User: An isoleucine on a helix stands out at the binding site of my target, an archaeal ArsR family transcriptional regulator. I have an antibody Fv to start from.

Target: MSRCSKENLEKIKANILRIIYDESPKAISALEIANIEVRDKEFVLKLLREMEMSNLVKNVTNKFSRKSYWAMTDQTYNKYKELL

Starting Fv: VH: DVQLQESGPSLVKPSQTLSLTCSVTGDSITNHAWSWIRKFPGNRLEYMGYVDPNGRTIYNPSLKSRISITRDTSKNQYYLDLNSVTTEDTATYYCANHRLEYWGQGTLVTVSA VL: DIVLTQSPATLSVTPGNSVSLSCRASQSIDPFLHWYQQKSHESPRLLIKYSRVRVSGIPSRFRGRGRGTRFRLSINSVETEDFGMYFCQQNGKFILTFGGGTKLEIK

Predicted structure:
């Protein structure tokens, strides 16, 4: 399995979280995030699932969606805004 | 779909408060964050601040003692108040969503005695 | 504050030729750099978000690229409707800032 450095992974996750914050309250697809980051979509999905497990983001893919959609949890949105 | 329109006086005297309204149609203002931006003579743009979906505000530090952004959710409007204006506050004022995708048409406010 | 320096200030071009507009940030903000067009008597129009993502409805002749602190907007085969002001804008760090603009004008 190919490996990014820990510093690189944390930087990529920070960028993803910021993109999701910027799009809030509109959810953004994993595909769009991958295009922005110039990364493979499945790699981005792996990171999003890790971030979901950490309660930073939530999967909001609904009944009519062909793409996975992601949004910030309310808790994370409020904390992130305070750091601005 | 979403439309924004600025309104307010085009002339304000020095030391007074500049007050503008942004009317939003096509969505509820409680669903988004909303911004004010101004463009000075000479094509310089300045981000002024925003109000988030919960009614909380963040301001440009250069303006924070003079600026207030408020909203009235029943009218689907949000407002800019800029206190103690000088001629240097002469600019075209825009309202926009926080991602700066949808902009109002802009309103020129001249500060002159 | 992040300073965005756009160059050149003015770019004169004959329709049909291609151009590249520069925006340099005082700190790394990739990918949080966006491009706007503003024509006379109009509001700014978002062209490119996140350095490289063309907004829906924007012609494919507009392309964005960049890394770190250096960003470019390319317009292939400039059309007469493309003349106007172009601004870069960053939201990688608060406060949001704009570049000083590049005026694209007919030669």
């Amino acid at each position: 399995m190919s490996r990014c450095s820990k510093e690189n992974l944390e930087k990529i996750k920070a960028n993803i979280l910021r993109i999701i914050y910027d799009e809030s309250p509109k959810a953004i697809s994993a595909l769009e995030i991958a295009n922005i980051e110039v990364r493979d979509k499945e790699f981005v999905l792996k990171l999003l699932r890790e971030m979901e497990m950490s309660n930073l983001v939530k999967n909001v893919t609904n009944k009519f969606s062909r793409k996975s959609y992601w949004a910030m949890t309310d808790q994370t949105y409020n904390k992130y805004k305070e750091l601005l | 779909d979403v439309q924004l329109q600025e309104s307010g006086p085009s002339l304000v005297k020095p030391s007074q408060t500049l007050s503008l309204t942004c009317s939003v149609t096509g969505d509820s203002i409680t669903n988004h964050a909303w911004s004010w931006i101004r463009k000075f003579p000479g094509n310089r743009l300045e981000y002024m601040g925003y109000v988030d979906p919960n009614g909380r505000t963040i301001y440009n530090p250069s303006l924070k003692s003079r600026i207030s952004i408020t909203r009235d959710t029943s009218k689907n409007q949000y407002y800019l108040d800029l206190n103690s204006v000088t001629t240097e506050d002469t600019a075209t004022y825009y309202c926009a969503n926080h991602r700066l995708e949808y902009w109002g048409q802009g309103t020129l406010v001249t500060v002159s005695a | 504050d992040i300073v965005l320096t756009q160059s050149p200030a003015t770019l004169s071009v004959t329709p049909g030729n291609s151009v590249s507009l520069s925006c340099r940030a005082s700190q790394s903000i990739d990918p949080f750099l966006h491009w706007y067009q503003q024509k006379s008597h109009e509001s700014p129009r978002l062209l490119i978000k996140y350095s490289r993502v063309r907004v829906s409805g924007i012609p494919s002749r507009f392309r964005g690229r960049g890394r770190g602190t250096r960003f470019r907007l390319s317009i292939n085969s400039v059309e007469t409707e493309d003349f106007g002001m172009y601004f870069c804008q960053q939201n990688g760090k608060f406060i949001l800032t704009f570049g000083g603009g590049t005026k694209l004008e007919i030669k």

How do they fit together?

Advisor: That is Ile36, which meets VL Pro31, Tyr50 and Val53. Nearby, VL Phe32 lies against Asn15, Arg18 and Ile19, while VH Asp52 forms a salt bridge with Lys81. Binder residues carry a VH or VL label, the rest are the target's, and numbering is sequential along each chain. All structures and binding effects here are computed, and none has been tested experimentally.

User: Characterise the effect of VH N54Q with VL R52Y on binding.

Advisor: Binding is predicted to suffer, and no reliable pose emerges. In the parent sequence, VL Arg52 hydrogen-bonds to the Ile36 backbone and rests against Val38, whereas VH Asn54 only grazes Asn78. A rigid tyrosine may not reproduce the arginine's reach.

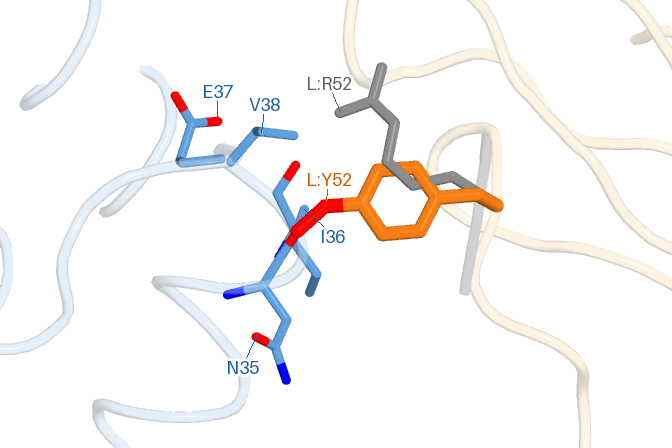
VL R52Y beside Ile36 and Val38, with the old side chain gray, the new one orange and target residues blue. These views use one predicted model apiece and draw its polar contacts as dashes; the description keeps to bonds found in a majority of the models.

User: Predict how VH N31L and I58V with VL P31K and Y50N affect complex formation.

Advisor: It is predicted to be strongly disfavoured, with no dependable placement. VL Tyr50 normally covers Ile19, Glu23 and Ile36 and hydrogen-bonds to Glu23. Asparagine is probably too small for that, and VL Pro31's contact with Ile36 is disturbed too. Both VH positions are marginal contacts.

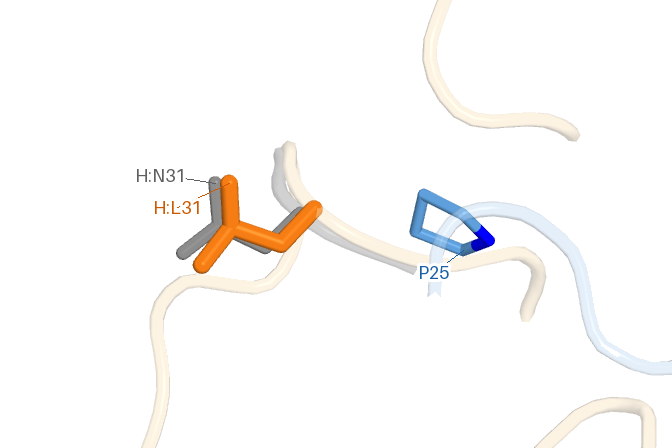
VH N31L near Pro25, laid onto the parent pose.

User: What follows from VL F32L, Y50D, R52I and N91I?

Advisor: Decline, predicted to be steep. The pose is uncertain, but the variant removes two contacting rings, VL Arg52's bond to Ile36 and the VL Asn91 side chain that bonds to Asp22. It may also put an acid beside Glu23.

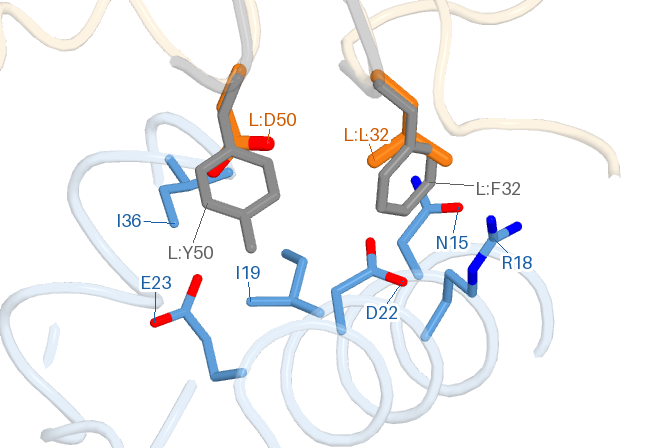
VL Y50D and F32L near Arg18, Ile19, Glu23 and Ile36, laid onto the parent pose.

User: Would VH D52Q and P53W with VL D30H help or hurt?

Advisor: Neither, really, in the prediction. The pose shifts: VH Gln52 trades the Lys81 salt bridge for a bond to the Leu84 backbone, VH Trp53 meets Lys81 and Glu82, and VL His30 reaches Ile36 and Glu37. Lost packing on Glu23 may offset these gains. The parent sequence stays.

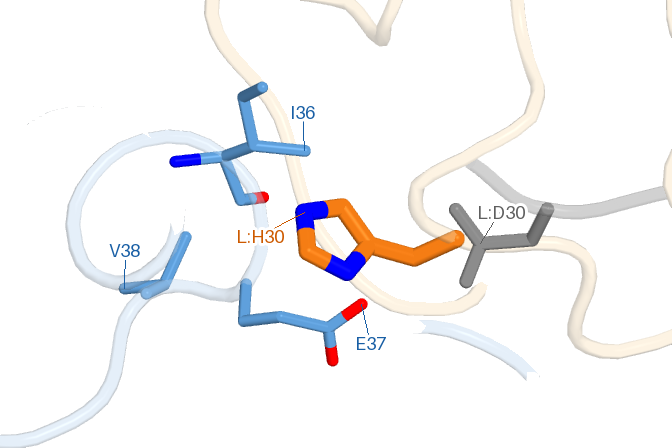
VL D30H beside Ile36, Glu37 and Val38.

User: How does binding respond to VL K49E, Y50F and G92S?

Advisor: It is expected to suffer badly, and the model cannot settle on a pose. VL Lys49's salt bridge partner, Glu32, would face another acid, and phenylalanine lacks the hydroxyl for bonding to Glu23. Either could matter, as could crowding by VL Ser92 near Arg18.

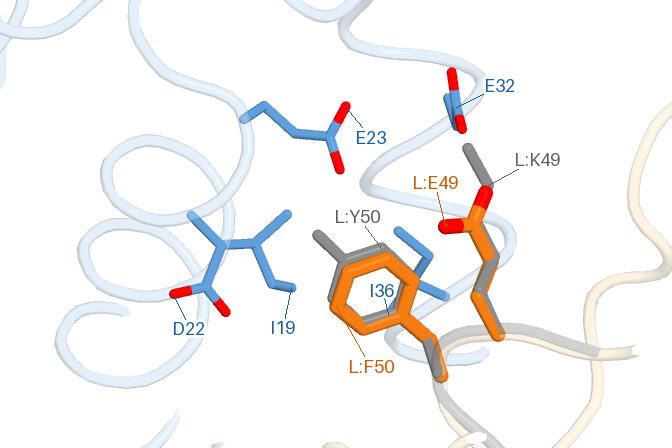
VL Y50F and K49E near Glu23, Glu32 and Ile36, laid onto the parent pose.

User: What is the outlook for the complex with VH H32D plus VL N91S and K93G?

Advisor: Its formation is predicted to be strongly favoured, and this becomes the parent sequence. VL Ser91 keeps the bonds to Arg18 and Asp22, while VL Gly93 adds a backbone bond to Arg18 where lysine had no steady contact. Smaller side chains may let the loop settle closer. VH Asp32 only skims Ser24 and Pro25, though other VH residues gain packing on Pro25, Tyr77 and Lys81.

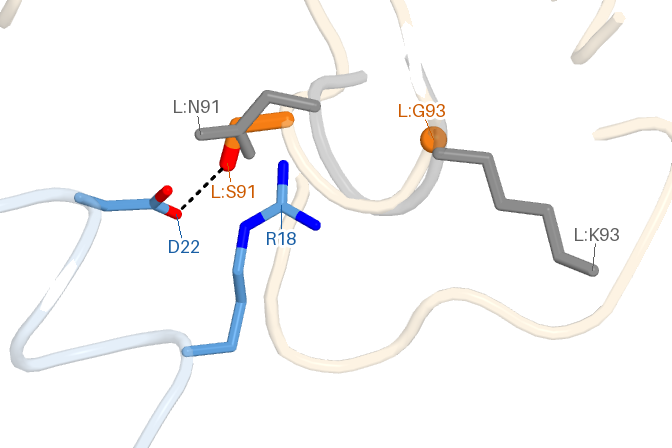
VL N91S and K93G beside Arg18 and Asp22.

User: Give me a short verdict on VH D32N and H98F with VL Y50F.

Advisor: A sharp predicted decline, without a trustworthy pose. Both VH residues touch the target only lightly in the parent sequence. The hydroxyl that bonds to Glu23 is missing again, making it a suspect, though other changes accompany it both times.

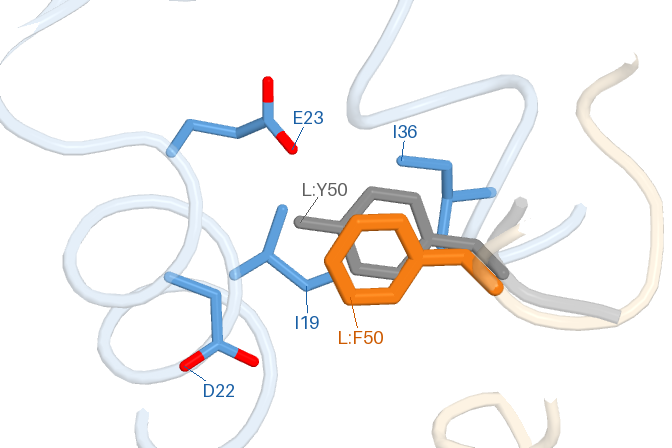
VL Y50F near Ile19, Glu23 and Ile36.

User: Do VH D52N and I58V with VL F32L help or hurt?

Advisor: They hurt considerably, the model suggests. Neutral VH Asn52 keeps Tyr77 but loses the Lys81 salt bridge. VL Leu32 reaches only Arg18, where the broader ring also covered Asn15 and Ile19. VH Val58 still meets Lys81, so the other two look likelier causes.

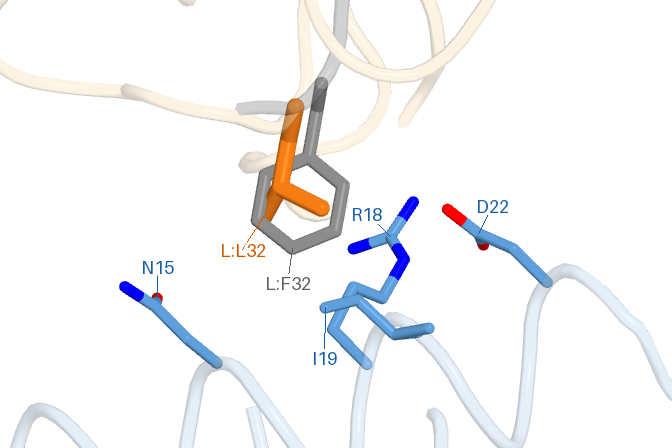
VL F32L beside Asn15, Arg18 and Ile19.

User: Characterise VH D32N, I58L and R99K with VL P31N.

Advisor: Predicted binding suffers greatly. VH Lys99 gains a salt bridge to Glu23 but gives up arginine's bond to its backbone, and VL Tyr50 loses Glu23 as well. VH Leu58 loosens from Lys81, and VL Asn31 swaps packing on Ile36 for a backbone bond. The new polar contacts apparently cannot compensate.

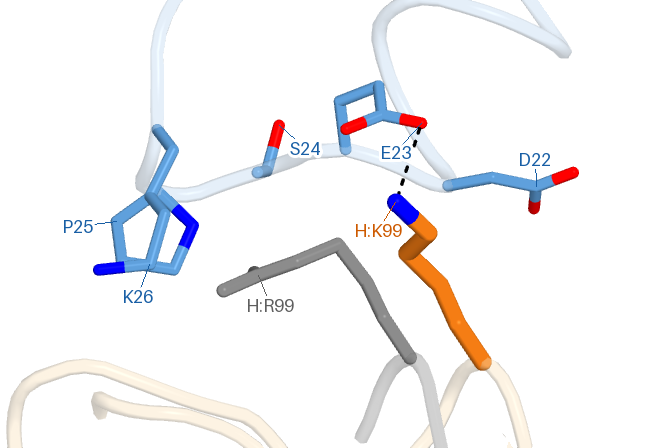
VH R99K beside Asp22, Glu23 and Lys26.

User: Predict the outcome of VH A33F, R56G and I58V with VL V53I.

Advisor: Complex formation is predicted to be favoured, so these changes carry forward. VH Phe33 spans Ser24, Pro25 and Tyr77, where alanine hardly reached Pro25, and VH Tyr50 and Asp52 gain hydrogen bonds to Tyr77. Filling that space plausibly outweighs losing VH Arg56's backbone bond to Lys81. VH Val58 and VL Ile53 keep their contacts with Lys81 and Ile36, respectively.

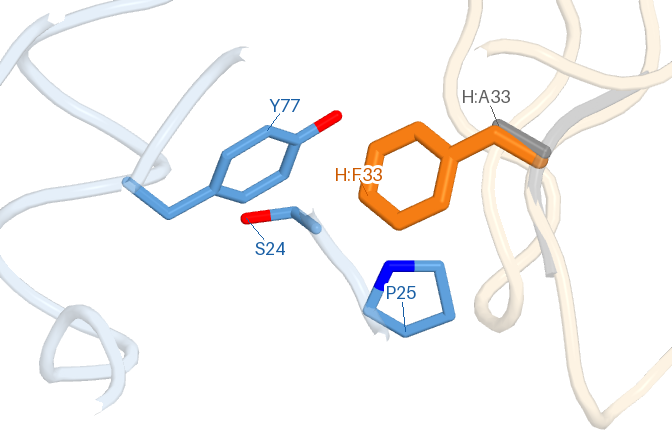
VH A33F beside Ser24, Pro25 and Tyr77.

User: A verdict on VL F32I, K49Y and G92D?

Advisor: Decline, and a large one by prediction. No convincing pose forms. Isoleucine may cover Asn15, Arg18 and Ile19 less well than the flat ring, but the changes near Lys26 and Arg18 could contribute.

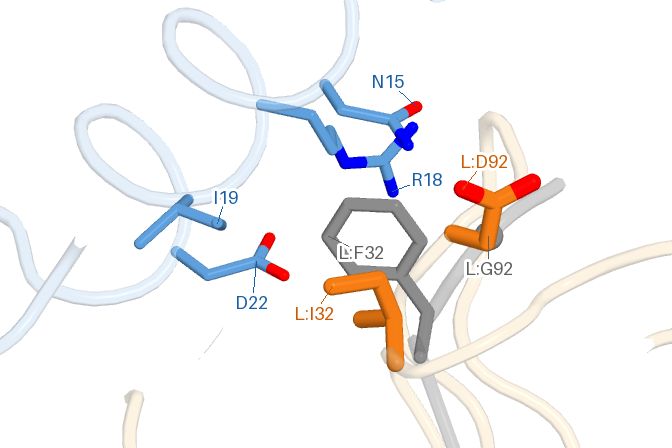
VL F32I and G92D near Asn15, Arg18 and Ile19, laid onto the parent pose.

User: Would VH G56L with VL D30N, G92R and G93D help or hurt?

Advisor: Hurt, as modelled. VH Leu56 gains packing on Lys81 and VL Asp93 retains the backbone bond to Arg18, but VH Tyr50 loses its bond to Tyr77. These small differences do not clearly explain the drop.

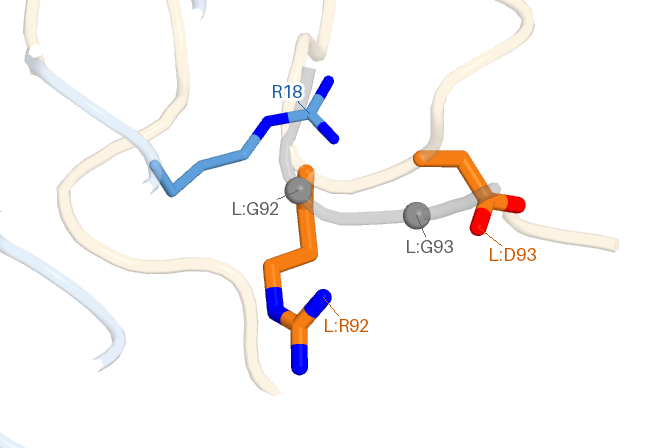
VL G93D and G92R beside Arg18.

User: What do VL R52V and I53D do to binding?

Advisor: It is predicted to suffer severely, with the pose unresolved. VL Arg52 now bonds to Asn35, which valine's side chain cannot do, and aspartate puts a charge where VL Ile53 lies against nonpolar Ile36.

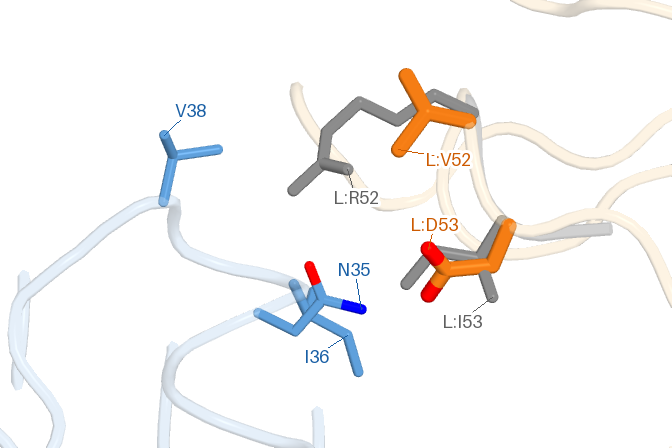
VL R52V and I53D near Asn35 and Ile36, laid onto the parent pose.

User: How does complex formation fare with VH R99F and VL F94I?

Advisor: It is computed to be heavily disfavoured. VH Phe99 lies against Asp22 and Glu23 but cannot make arginine's bond to the Ser24 backbone, and a nonpolar ring probably suits those acids poorly. VL Ile94 keeps Leu84 but loses Leu83.

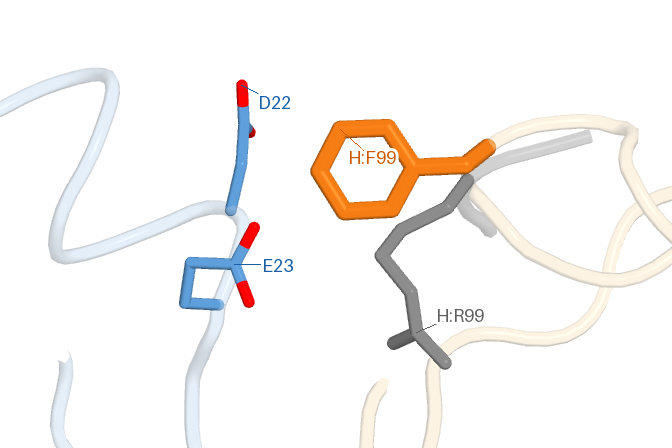
VH R99F beside Asp22 and Glu23, with the old binder laid onto the new pose.

User: Sum up VH D32T with VL P31V, F32Y and G93P.

Advisor: A major predicted decline. VL Tyr32 adds bonds to Asn15 and Glu37, and VH Thr32 keeps Pro25. However, VL Pro93, lacking a backbone NH, loses the Arg18 bond, VL Val31 slips from Ile36, and VL Tyr50 loses Ile19. Those losses seem to dominate.

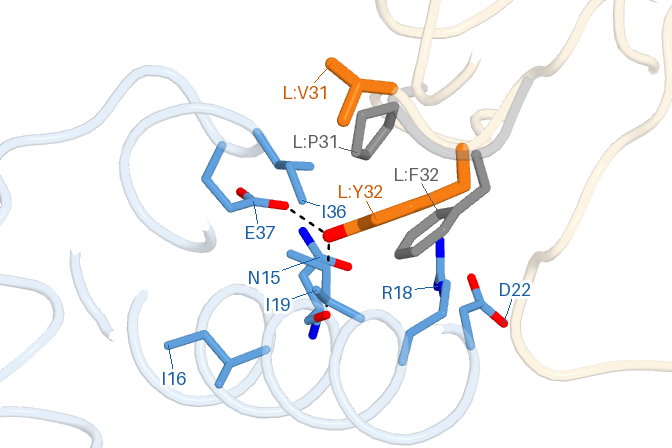
VL F32Y and P31V near Asn15, Arg18, Ile36 and Glu37.

User: Would VL P31I and G93D help or hurt?

Advisor: Neither is expected, so the parent sequence stands. VL Ile31 preserves the packing on Ile36. VL Asp93 loses the Arg18 bond, perhaps balanced by a new one from VL Asp30 to Asn15.

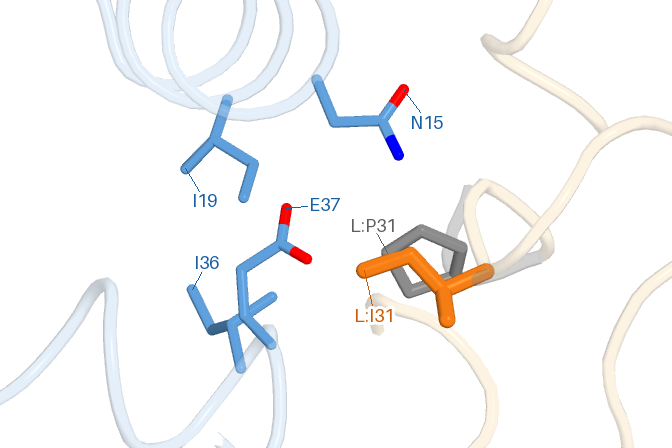
VL P31I near Asn15, Ile19, Ile36 and Glu37.

User: Characterise the effect of VH P53T with VL D30N.

Advisor: Predicted binding improves, and both changes are kept. VH Thr53 rests against Pro25, where proline had no steady contact, and VH Arg99 regains Lys26. VL Asn30 drifts clear of Asn15. The added packing is a plausible cause, though neither change is tested alone.

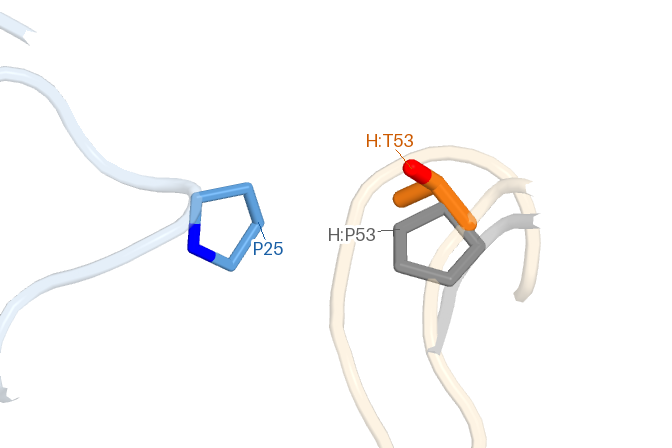
VH P53T beside Pro25.

User: Which design is best overall, and what does this target want?

Advisor: That last variant, predicted to bind far better than the start, with a confidently modelled interface.

Final Fv: VH: DVQLQESGPSLVKPSQTLSLTCSVTGDSITNDFWSWIRKFPGNRLEYMGYVDTNGGTVYNPSLKSRISITRDTSKNQYYLDLNSVTTEDTATYYCANHRLEYWGQGTLVTVSA VL: DIVLTQSPATLSVTPGNSVSLSCRASQSINPFLHWYQQKSHESPRLLIKYSRIRVSGIPSRFRGRGRGTRFRLSINSVETEDFGMYFCQQSGGFILTFGGGTKLEIK

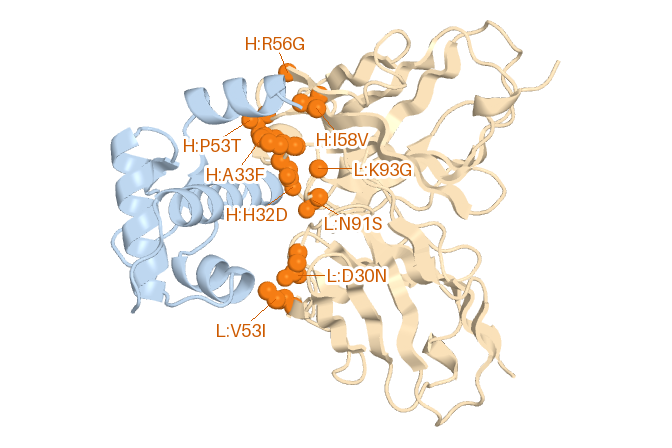
The final complex, with the target pale blue, the binder pale orange and changed side chains as orange spheres.

The predictions favour keeping VL Phe32 against Asn15, Arg18 and Ile19, and VL Tyr50 across Ile19, Glu23 and Ile36. Ile36 suits nonpolar neighbours at VL 31 and 53, and Asn35 a long hydrogen-bond donor such as VL Arg52. Small residues at VL 91 and 93 accompany backbone bonds to Arg18, while VL Phe94 covers Leu83 and Leu84.

On VH, they favour Phe33 and Thr53 around Pro25, Tyr50 and Asp52 bonding to Tyr77, that same acid pairing with Lys81, and Arg99 reaching the backbone around Glu23. They argue against shrinking the aromatic contacts, placing acids against Ile36 or Glu23, and sacrificing packing for extra polar bonds. Because every variant combines changes, each position's role remains an inference.